# Redesigning a minibinder for an Acinetobacter DUF1643 protein

The target is a DUF1643 domain-containing protein from the *Acinetobacter calcoaceticus/baumannii* complex.

Target sequence: MSAIFSDCQKHRFRLERQLEGNKVVVAVFGVNPSTADSVNNDSTVKKWIVFANKLEARKLIVGNMFSYISPYVKDLATCGEVTNIENEKHLEDIIRDADVLIACWGARSKVRAALRPYFDQLMVKLKNSNKPVYCFGYTKYGDPRHVGRIPYSTLLQLIQK

Starting minibinder, our first reference: GPGESPEERERRLRAIAERLAAALPAAGIDDLNEARAAASAYLQERLRLTPEDVLITLQFFTSAHFKGMVDDRERRERQQ

A model of the two together, with the target as the first chain:
Amino acid sequence: MSAIFSDCQKHRFRLERQLEGNKVVVAVFGVNPSTADSVNNDSTVKKWIVFANKLEARKLIVGNMFSYISPYVKDLATCGEVTNIENEKHLEDIIRDADVLIACWGARSKVRAALRPYFDQLMVKLKNSNKPVYCFGYTKYGDPRHVGRIPYSTLLQLIQK
Amino acid sequence: GPGESPEERERRLRAIAERLAAALPAAGIDDLNEARAAASAYLQERLRLTPEDVLITLQFFTSAHFKGMVDDRERRERQQ
């Protein structure tokens, strides 16, 4: 288990969980980090572990569109810095380190308009990798679904390039 | 079927999934969406599995598909 934070501790760039599966490394990309740290899981990370275990992964890596830590997406509207220049570097490292990339950040309507271009930018970054990108389906406006309300029986689908 | 333990059912469904995950790329169907659609049709129409067993098998199929991707990449890297 590990997690990488900014020096000020307000940003989390990467979280890892070792699993018992085969050789496959799964990366998931959310909207922003919540309360999970080096040893503690929040509810979203717990769900990610269940899905990663169904894929028989040996490791889960968690990255996020925005690096600012909050259990509430609405706090991105009032925080000073929603992301950090370091986050971009960590996202590149996560993409490199994983075999399977899963987009799961949810609807852009949850953030203010000024932040919505980041949704397209992250999708482009994932699609421009040499790796296939998956999701659990799409919101009404075409964003990859967040796991919060999807059944554990939901199957991954490939995102077309 | 009746008399099959949960562990026996899981082994049977996983074996089916693994065979399909190996066979479909060899037939040129290696995109996950396309491969899963073909696998789903086979499970329903040829094997006549229940909807529940189809779903379980497709979950194993997805895992086997990803393992196959990693195996193929590792093989290519050894040949470089």
């Amino acid at each position: 288990m590990s997690a990488i934070f900014s020096d000020c501790q307000k940003h989390r760039f990467r979280l890892e969980r070792q699993l018992e599966g085969n050789k496959v490394v799964v990366a998931v990309f959310g909207v922003n980090p919540s309360t999970a740290d080096s040893v503690n899981n929040d509810s979203t990370v717990k769900k990610w572990i269940v899905f990663a275990n169904k894929l028989e992964a040996r490791k889960l890596i968690v990255g996020n569109m925005f690096s600012y830590i909050s259990p509430y997406v609405k706090d991105l509207a009032t925080c000073g810095e929603v992301t950090n220049i370091e986050n971009e570097k960590h996202l590149e490292d996560i993409i490199r380190d994983a075999d399977v990339l899963i987009a799961c950040w949810g609807a852009r309507s949850k953030v203010r308009a000024a932040l919505r271009p980041y949704f397209d930018q992250l999708m482009v970054k994932l699609k421009n990798s040499n790796k296939p990108v998956y999701c659990f389906g799409y919101t009404k406006y075409g964003d990859p679904r967040h796991v919060g309300r999807i059944p554990y029986s939901t199957l991954l689908q490939l995102i077309q390039k | 079927g009746p008399g099959e333990s949960p562990e026996e059912r899981e082994r049977r469904l996983r074996a089916i999934a693994e065979r399909l995950a190996a066979a479909l790329p060899a037939a040129g169907i290696d995109d996950l969406n396309e491969a899963r659609a073909a696998a789903s049709a086979y499970l329903q129409e040829r094997l006549r599995l229940t909807p529940e067993d189809v779903l379980i098998t497709l979950q194993f199929f997805t895992s086997a598909h990803f393992k196959g991707m990693v195996d193929d990449r590792e093989r290519r890297e050894r040949q470089q």

However believable they look, the structures and binding effects here are all computed, not measured.

## 1. Will the target be bound less tightly after p.Leu32Asp + p.Gln59Glu + p.Arg73Gln?

Yes, much less tightly, the prediction says. In the reference, binder Leu32 rests on target Tyr134, Gln59 hydrogen-bonds to the backbone of target Ser153, and Arg73 forms a salt bridge with target Asp99. The variant has no reliable pose. Adding acids at packed positions and removing a positive charge could each hurt, but their effects cannot be separated.

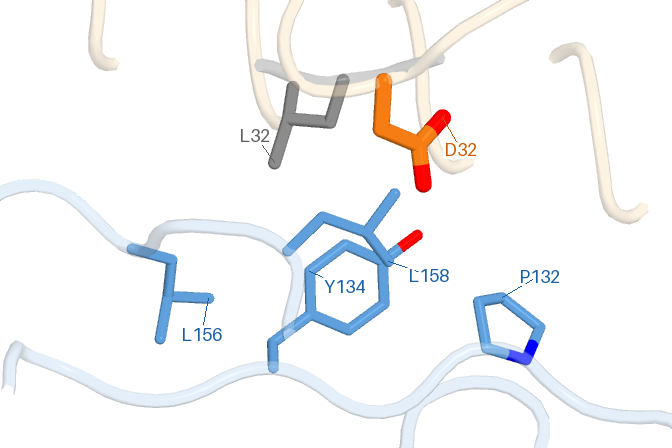
p.Leu32Asp overlaid on the reference pose near target Tyr134 and Leu158, with the old side chain gray, the new one orange and target residues blue. Here and below, any dashes link polar atoms that lie close in one sampled model; the description keeps to bonds found in a majority of the models.

## 2. Is p.Leu32Phe + p.Leu58Phe + p.Phe66Ile favourable or unfavourable for binding?

Strongly unfavourable, as modelled. Binder Leu32 and Leu58 lie against target Tyr134 and Leu155 respectively, while Phe66 on helix 3 fills a hydrophobic patch of target Val24, Leu55, Val100, Tyr134 and Leu156. All the replacements are nonpolar, yet no convincing complex emerges. Shape may be the problem, though no single change can be blamed.

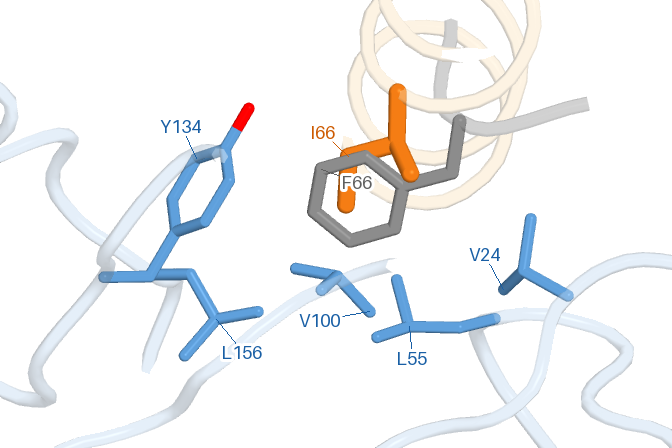
p.Phe66Ile among target Val24, Leu55, Val100, Tyr134 and Leu156.

## 3. Is p.Asp71Phe expected to increase affinity for the target?

No, a large decrease is expected. Binder Asp71, on helix 3, pairs with the positive charge of target Lys23. Phenylalanine cannot make that salt bridge, and the variant's placement becomes uncertain. A bulky, oily ring probably suits this polar spot poorly.

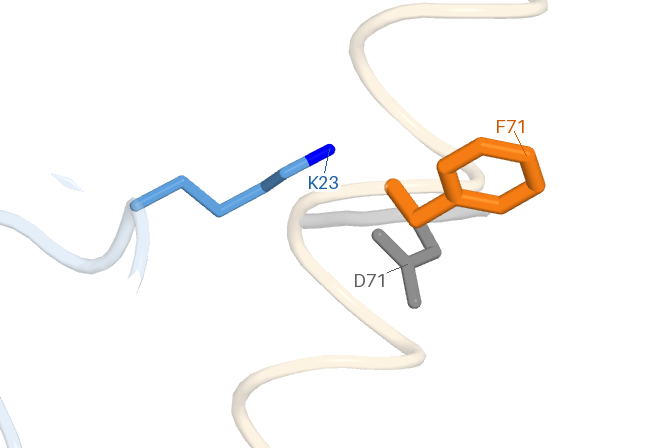
p.Asp71Phe superimposed on the reference pose beside target Lys23.

## 4. Is the p.Arg36Gln variant a stronger or weaker binder than the reference?

Stronger, by prediction. Arg36, on binder helix 2, leans on target Leu155 and hydrogen-bonds to the backbone of target Leu156. Glutamine keeps the bond and gives up the packing. Elsewhere, binder Leu32 gains contact with target Leu156 and Asp71 settles against target Lys23, while Met69 loosens from target Pro132. A shorter, neutral side chain may make the same bond while letting its neighbours fit better. This variant becomes the reference.

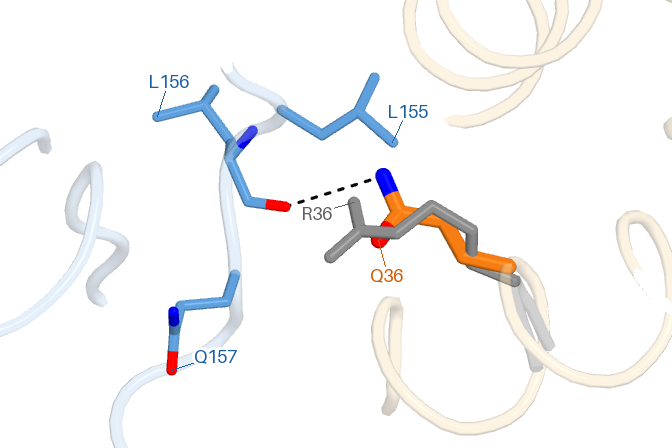
p.Arg36Gln alongside target Leu155, Leu156 and Gln157.

## 5. Briefly, what does p.Val70Ala do to binding?

It sharply impairs predicted binding. Val70, on binder helix 3, touches target Lys23 and Asp99, whereas alanine reaches only Lys23. Even between charged residues, valine's branched side chain seems to provide packing that a lone methyl group cannot.

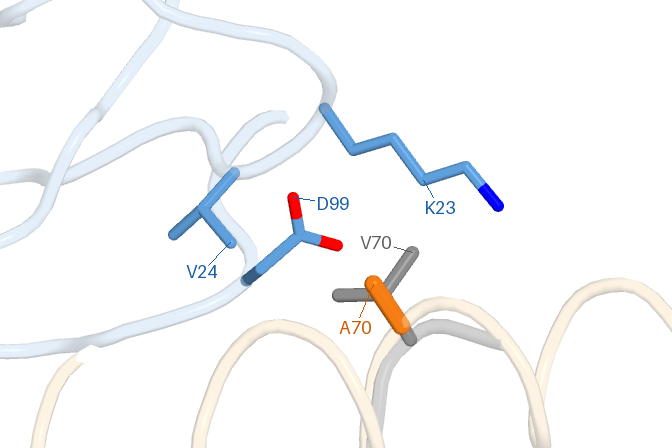
p.Val70Ala with target Lys23, Val24 and Asp99.

## 6. What verdict does p.Ile29Tyr + p.Asn33Ile + p.Arg73Tyr get?

Unfavourable: computed binding drops steeply, and the variant cannot be placed with confidence. Binder Ile29 sits in a loop with no lasting target contact. Asn33, on helix 2, lies against target Gln157 and Leu158 and hydrogen-bonds to the latter's backbone. Isoleucine has no polar side-chain group, and tyrosine cannot reproduce binder Arg73's salt bridge to target Asp99. Either loss might matter.

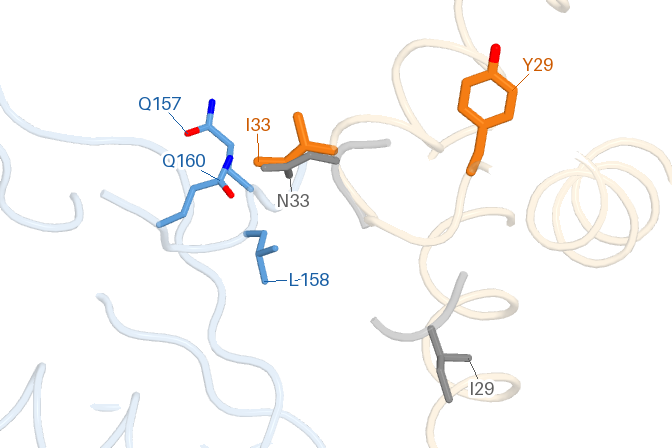
p.Asn33Ile and p.Ile29Tyr, shown with target Gln157, Leu158 and Gln160.

## 7. Will p.Phe66Ser loosen the binder's hold on the target?

Yes, a much looser hold is predicted, with no dependable pose. Binder Phe66 covers the patch around target Leu55, Val100 and Tyr134. Small, polar serine would leave much of it bare, which suggests that this position needs a substantial hydrophobic side chain.

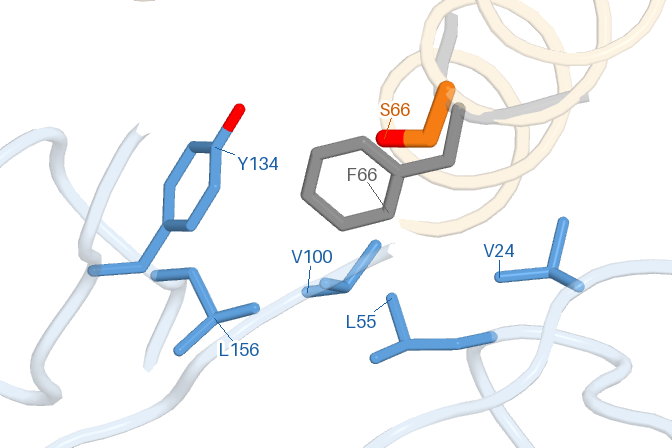
p.Phe66Ser laid over the reference pose among target Val24, Leu55, Val100, Tyr134 and Leu156.

## 8. Does p.Met69Trp count as favourable or unfavourable?

Very unfavourable for predicted binding. Met69, on binder helix 3, only grazes target Asp99, Val100, Pro132 and Tyr134. Tryptophan might seem able to fill that gap, but the complex no longer takes a clear shape. Perhaps the space accepts a flexible chain and not a rigid double ring.

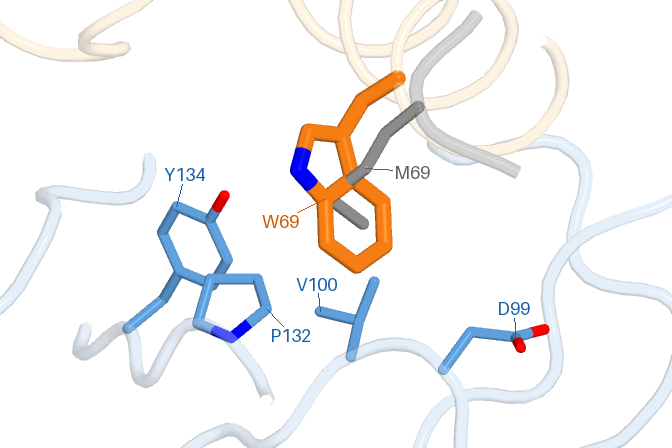
p.Met69Trp facing target Asp99, Val100, Pro132 and Tyr134.

## 9. Should we expect higher affinity from p.Asn33Phe + p.Leu55Val + p.Lys67Asp?

No, we should expect far lower affinity. In the reference, binder Asn33 bonds to the backbone of target Leu158, the binder's own Leu55 meets target Ser153 and Leu155, and binder Lys67 brushes target Asn22, Lys23 and Val24. The variant trades an amide for a ring, shortens a hydrophobic side chain and reverses a charge. With no trustworthy pose, the cause stays open.

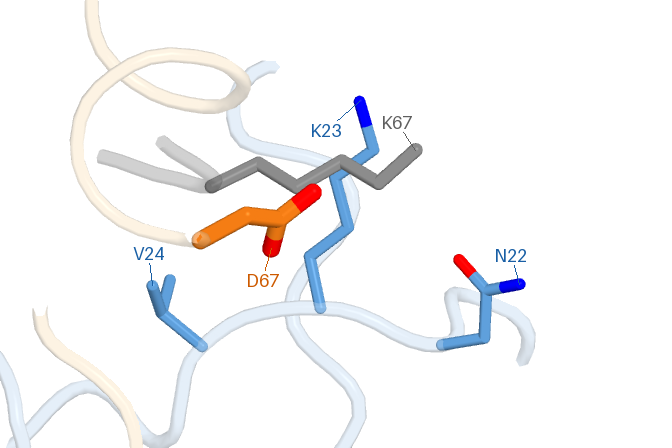
p.Lys67Asp near target Asn22, Lys23 and Val24.

## 10. Does p.Glu74Asp make a stronger or weaker binder?

Neither: it is modelled as about on par with the reference. Glu74, on binder helix 3, forms a salt bridge with target Lys23, while the shorter aspartate holds no steady contact. Binder Asn33 also slips off target Gln157. That salt bridge appears dispensable, and the reference keeps Glu74.

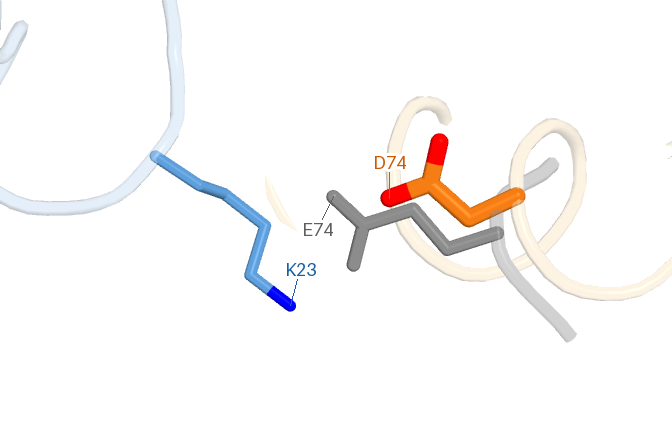
p.Glu74Asp and target Lys23.

## 11. In short, how does p.Asn33Asp affect binding?

It badly impairs binding in the prediction. Aspartate retains asparagine's contacts with target Gln157 and Leu158, including the backbone hydrogen bond, so the local picture does not explain the drop. The losses are on helix 3: binder Phe66 leaves target Val24, and Val70 and Asp71 stop pressing on target Lys23. The added charge may shift how the whole binder sits.

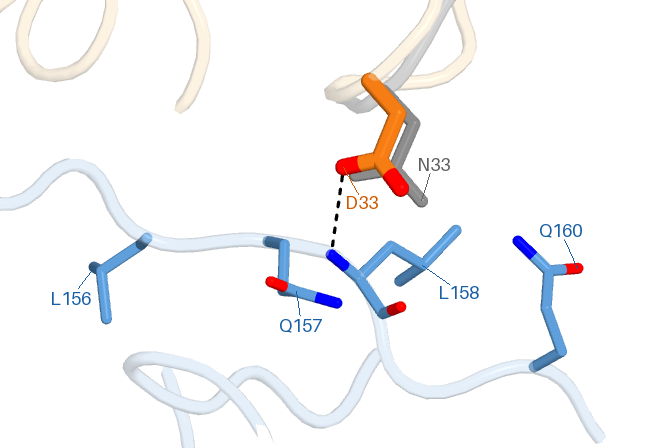
p.Asn33Asp beside target Leu156, Gln157, Leu158 and Gln160.

## 12. What is the verdict on p.Met69Phe?

Unfavourable, with a large fall in computed binding. Binder Met69's light touch near target Pro132 and Tyr134 gives way to a complex with no settled arrangement. Together with the tryptophan result, this suggests that aromatic rings fit poorly here.

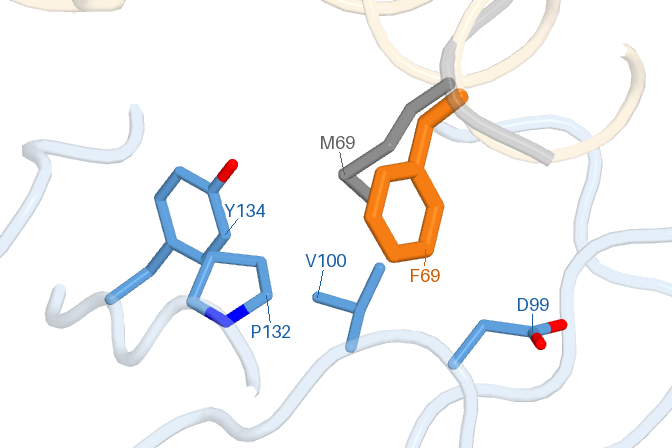
p.Met69Phe next to target Asp99, Val100, Pro132 and Tyr134.

## 13. Will the target be held less tightly after p.Ser63Ala?

No, more tightly, according to the prediction. Ser63, on binder helix 3, hydrogen-bonds to target Glu56 and the backbone of target Leu55. Alanine loses those bonds but still nestles against both residues. It favours helices and has no hydroxyl to strip of water, which may more than repay the loss. The new reference carries Gln36 and Ala63.

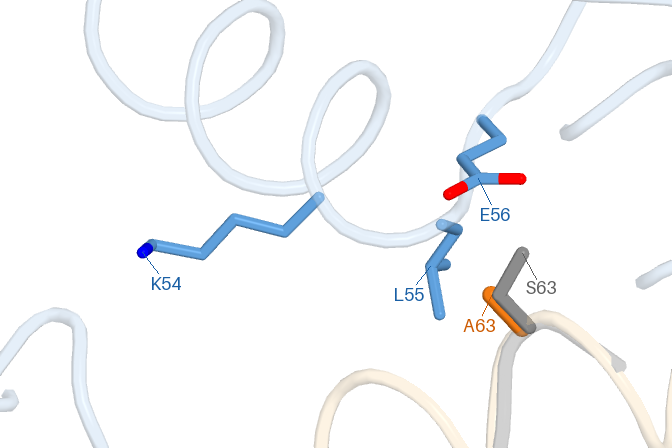
p.Ser63Ala against target Lys54, Leu55 and Glu56.

## 14. Is p.Asn33Ile + p.Phe66Arg + p.Glu74Asp favourable or unfavourable?

Heavily unfavourable, as computed, and no credible pose is found. The changes remove the amide of binder Asn33 beside target Leu158, put a charge where Phe66 covers the target's hydrophobic patch, and shorten Glu74 opposite target Lys23. Since p.Glu74Asp looks neutral alone, the other two are the likelier causes.

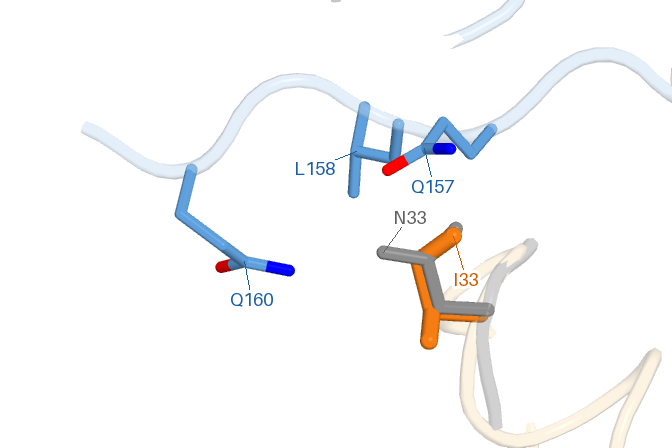
p.Asn33Ile overlaid on the reference pose near target Gln157, Leu158 and Gln160.

## 15. Is p.Arg14Tyr + p.Leu32Val + p.Lys67Thr expected to raise affinity?

No, a steep decrease is expected. Arg14, on binder helix 1, pairs with target Glu56, Leu32 contacts target Tyr134 and Leu156, and Lys67 touches target Asn22. The variant sheds positive charge and shortens the side chain at 32. Its position on the target is unresolved, so the damage cannot be assigned.

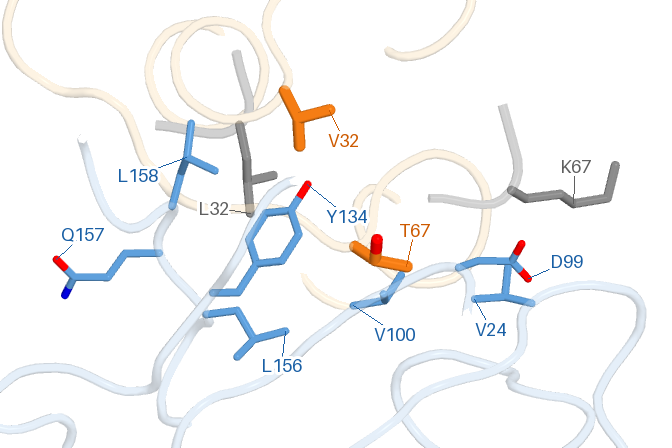
p.Leu32Val and p.Lys67Thr superimposed on the reference pose, with target Val24, Tyr134 and Leu156 among the residues drawn.

## 16. Is the p.Pro25Leu variant stronger or weaker than the reference?

Its predicted binding is much weaker. Neither side chain at this helix 1 position makes steady contact with the target. Yet binder Leu55, Ala63 and Lys67 lose their contacts with target Ser153, Glu56 and Asn22, respectively. The effect looks indirect, perhaps because rigid proline helps set the binder's shape.

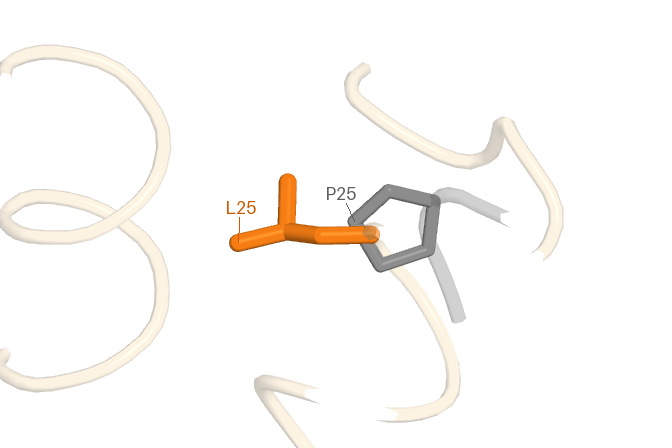
p.Pro25Leu with the earlier binder laid onto the variant's pose and no target residue close enough to draw.

## 17. Briefly, what does p.Phe66Ile + p.Lys67Arg + p.Glu74Lys do to binding?

It improves predicted binding. Binder Ile66 keeps phenylalanine's contacts with target Leu55, Val100, Tyr134 and Leu156, though not Val24. Where Lys67 touches target Asn22, Arg67 lies along target Lys23, hydrogen-bonds to the backbone of target Lys54 and forms a salt bridge with target Glu56. Binder Lys74 pairs with target Asp99 in place of glutamate's partner, target Lys23, although it comes close to the like charge of target Arg58.

Elsewhere, binder Asp31 gains a hydrogen bond to target Gln160, and Gln59 fits against target Ser153. Binder Leu32 moves from target Leu156 to Gln157, which Asn33 leaves, and Arg14 gives up target Glu56.

The new polar contacts may drive the gain, but no change is tested alone. Isoleucine is evidently workable at 66 in this setting, so variant 2's trouble may lie in its added phenylalanines. This variant becomes the reference.

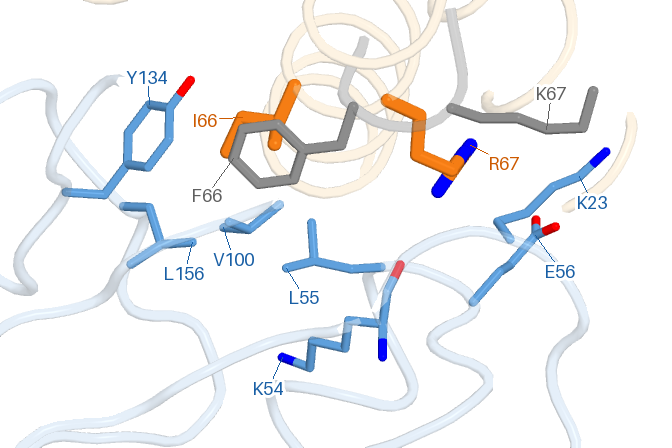
p.Phe66Ile and p.Lys67Arg with target Lys23, Lys54, Leu55, Glu56, Val100, Tyr134 and Leu156.

## What this target wants from a binder

The best design carries p.Arg36Gln + p.Ser63Ala + p.Phe66Ile + p.Lys67Arg + p.Glu74Lys. It has a confidently modelled interface and is predicted to bind far better than the start.

Final sequence: GPGESPEERERRLRAIAERLAAALPAAGIDDLNEAQAAASAYLQERLRLTPEDVLITLQFFTAAHIRGMVDDRKRRERQQ

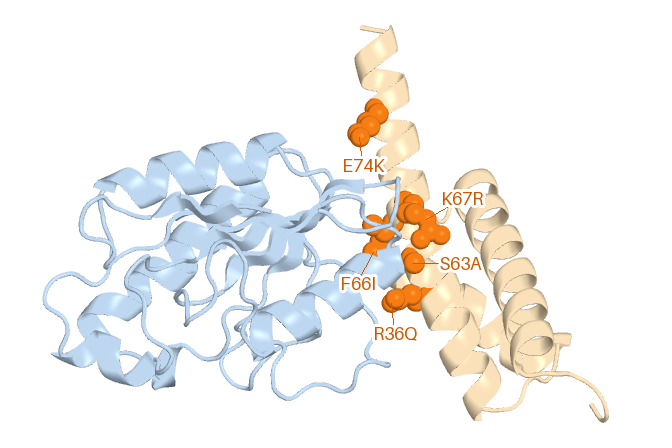
The final complex, with the target pale blue, the binder pale orange and side chains that differ from the start as orange spheres.

Along binder helix 3, the predictions favour a sizeable hydrophobe at 66, isoleucine or phenylalanine, over target Leu55, Val100, Tyr134 and Leu156. They prefer alanine to serine at binder position 63, and valine to alanine at 70. Arg67 and Lys74, facing target Glu56 and Asp99, are supported only as a package with Ile66.

On binder helix 2, they favour neutral amides, Asn33 and Gln36, bonding to the backbone of target Leu158 and Leu156. Binder Leu32 on target Tyr134, and Leu58 and Gln59 on target Leu155, complete the packing, though none is tested alone.

The predictions argue against serine at binder position 66, aromatic rings at 69, phenylalanine at 71, aspartate at 33 and leucine in place of Pro25, even though that proline makes no steady contact with the target.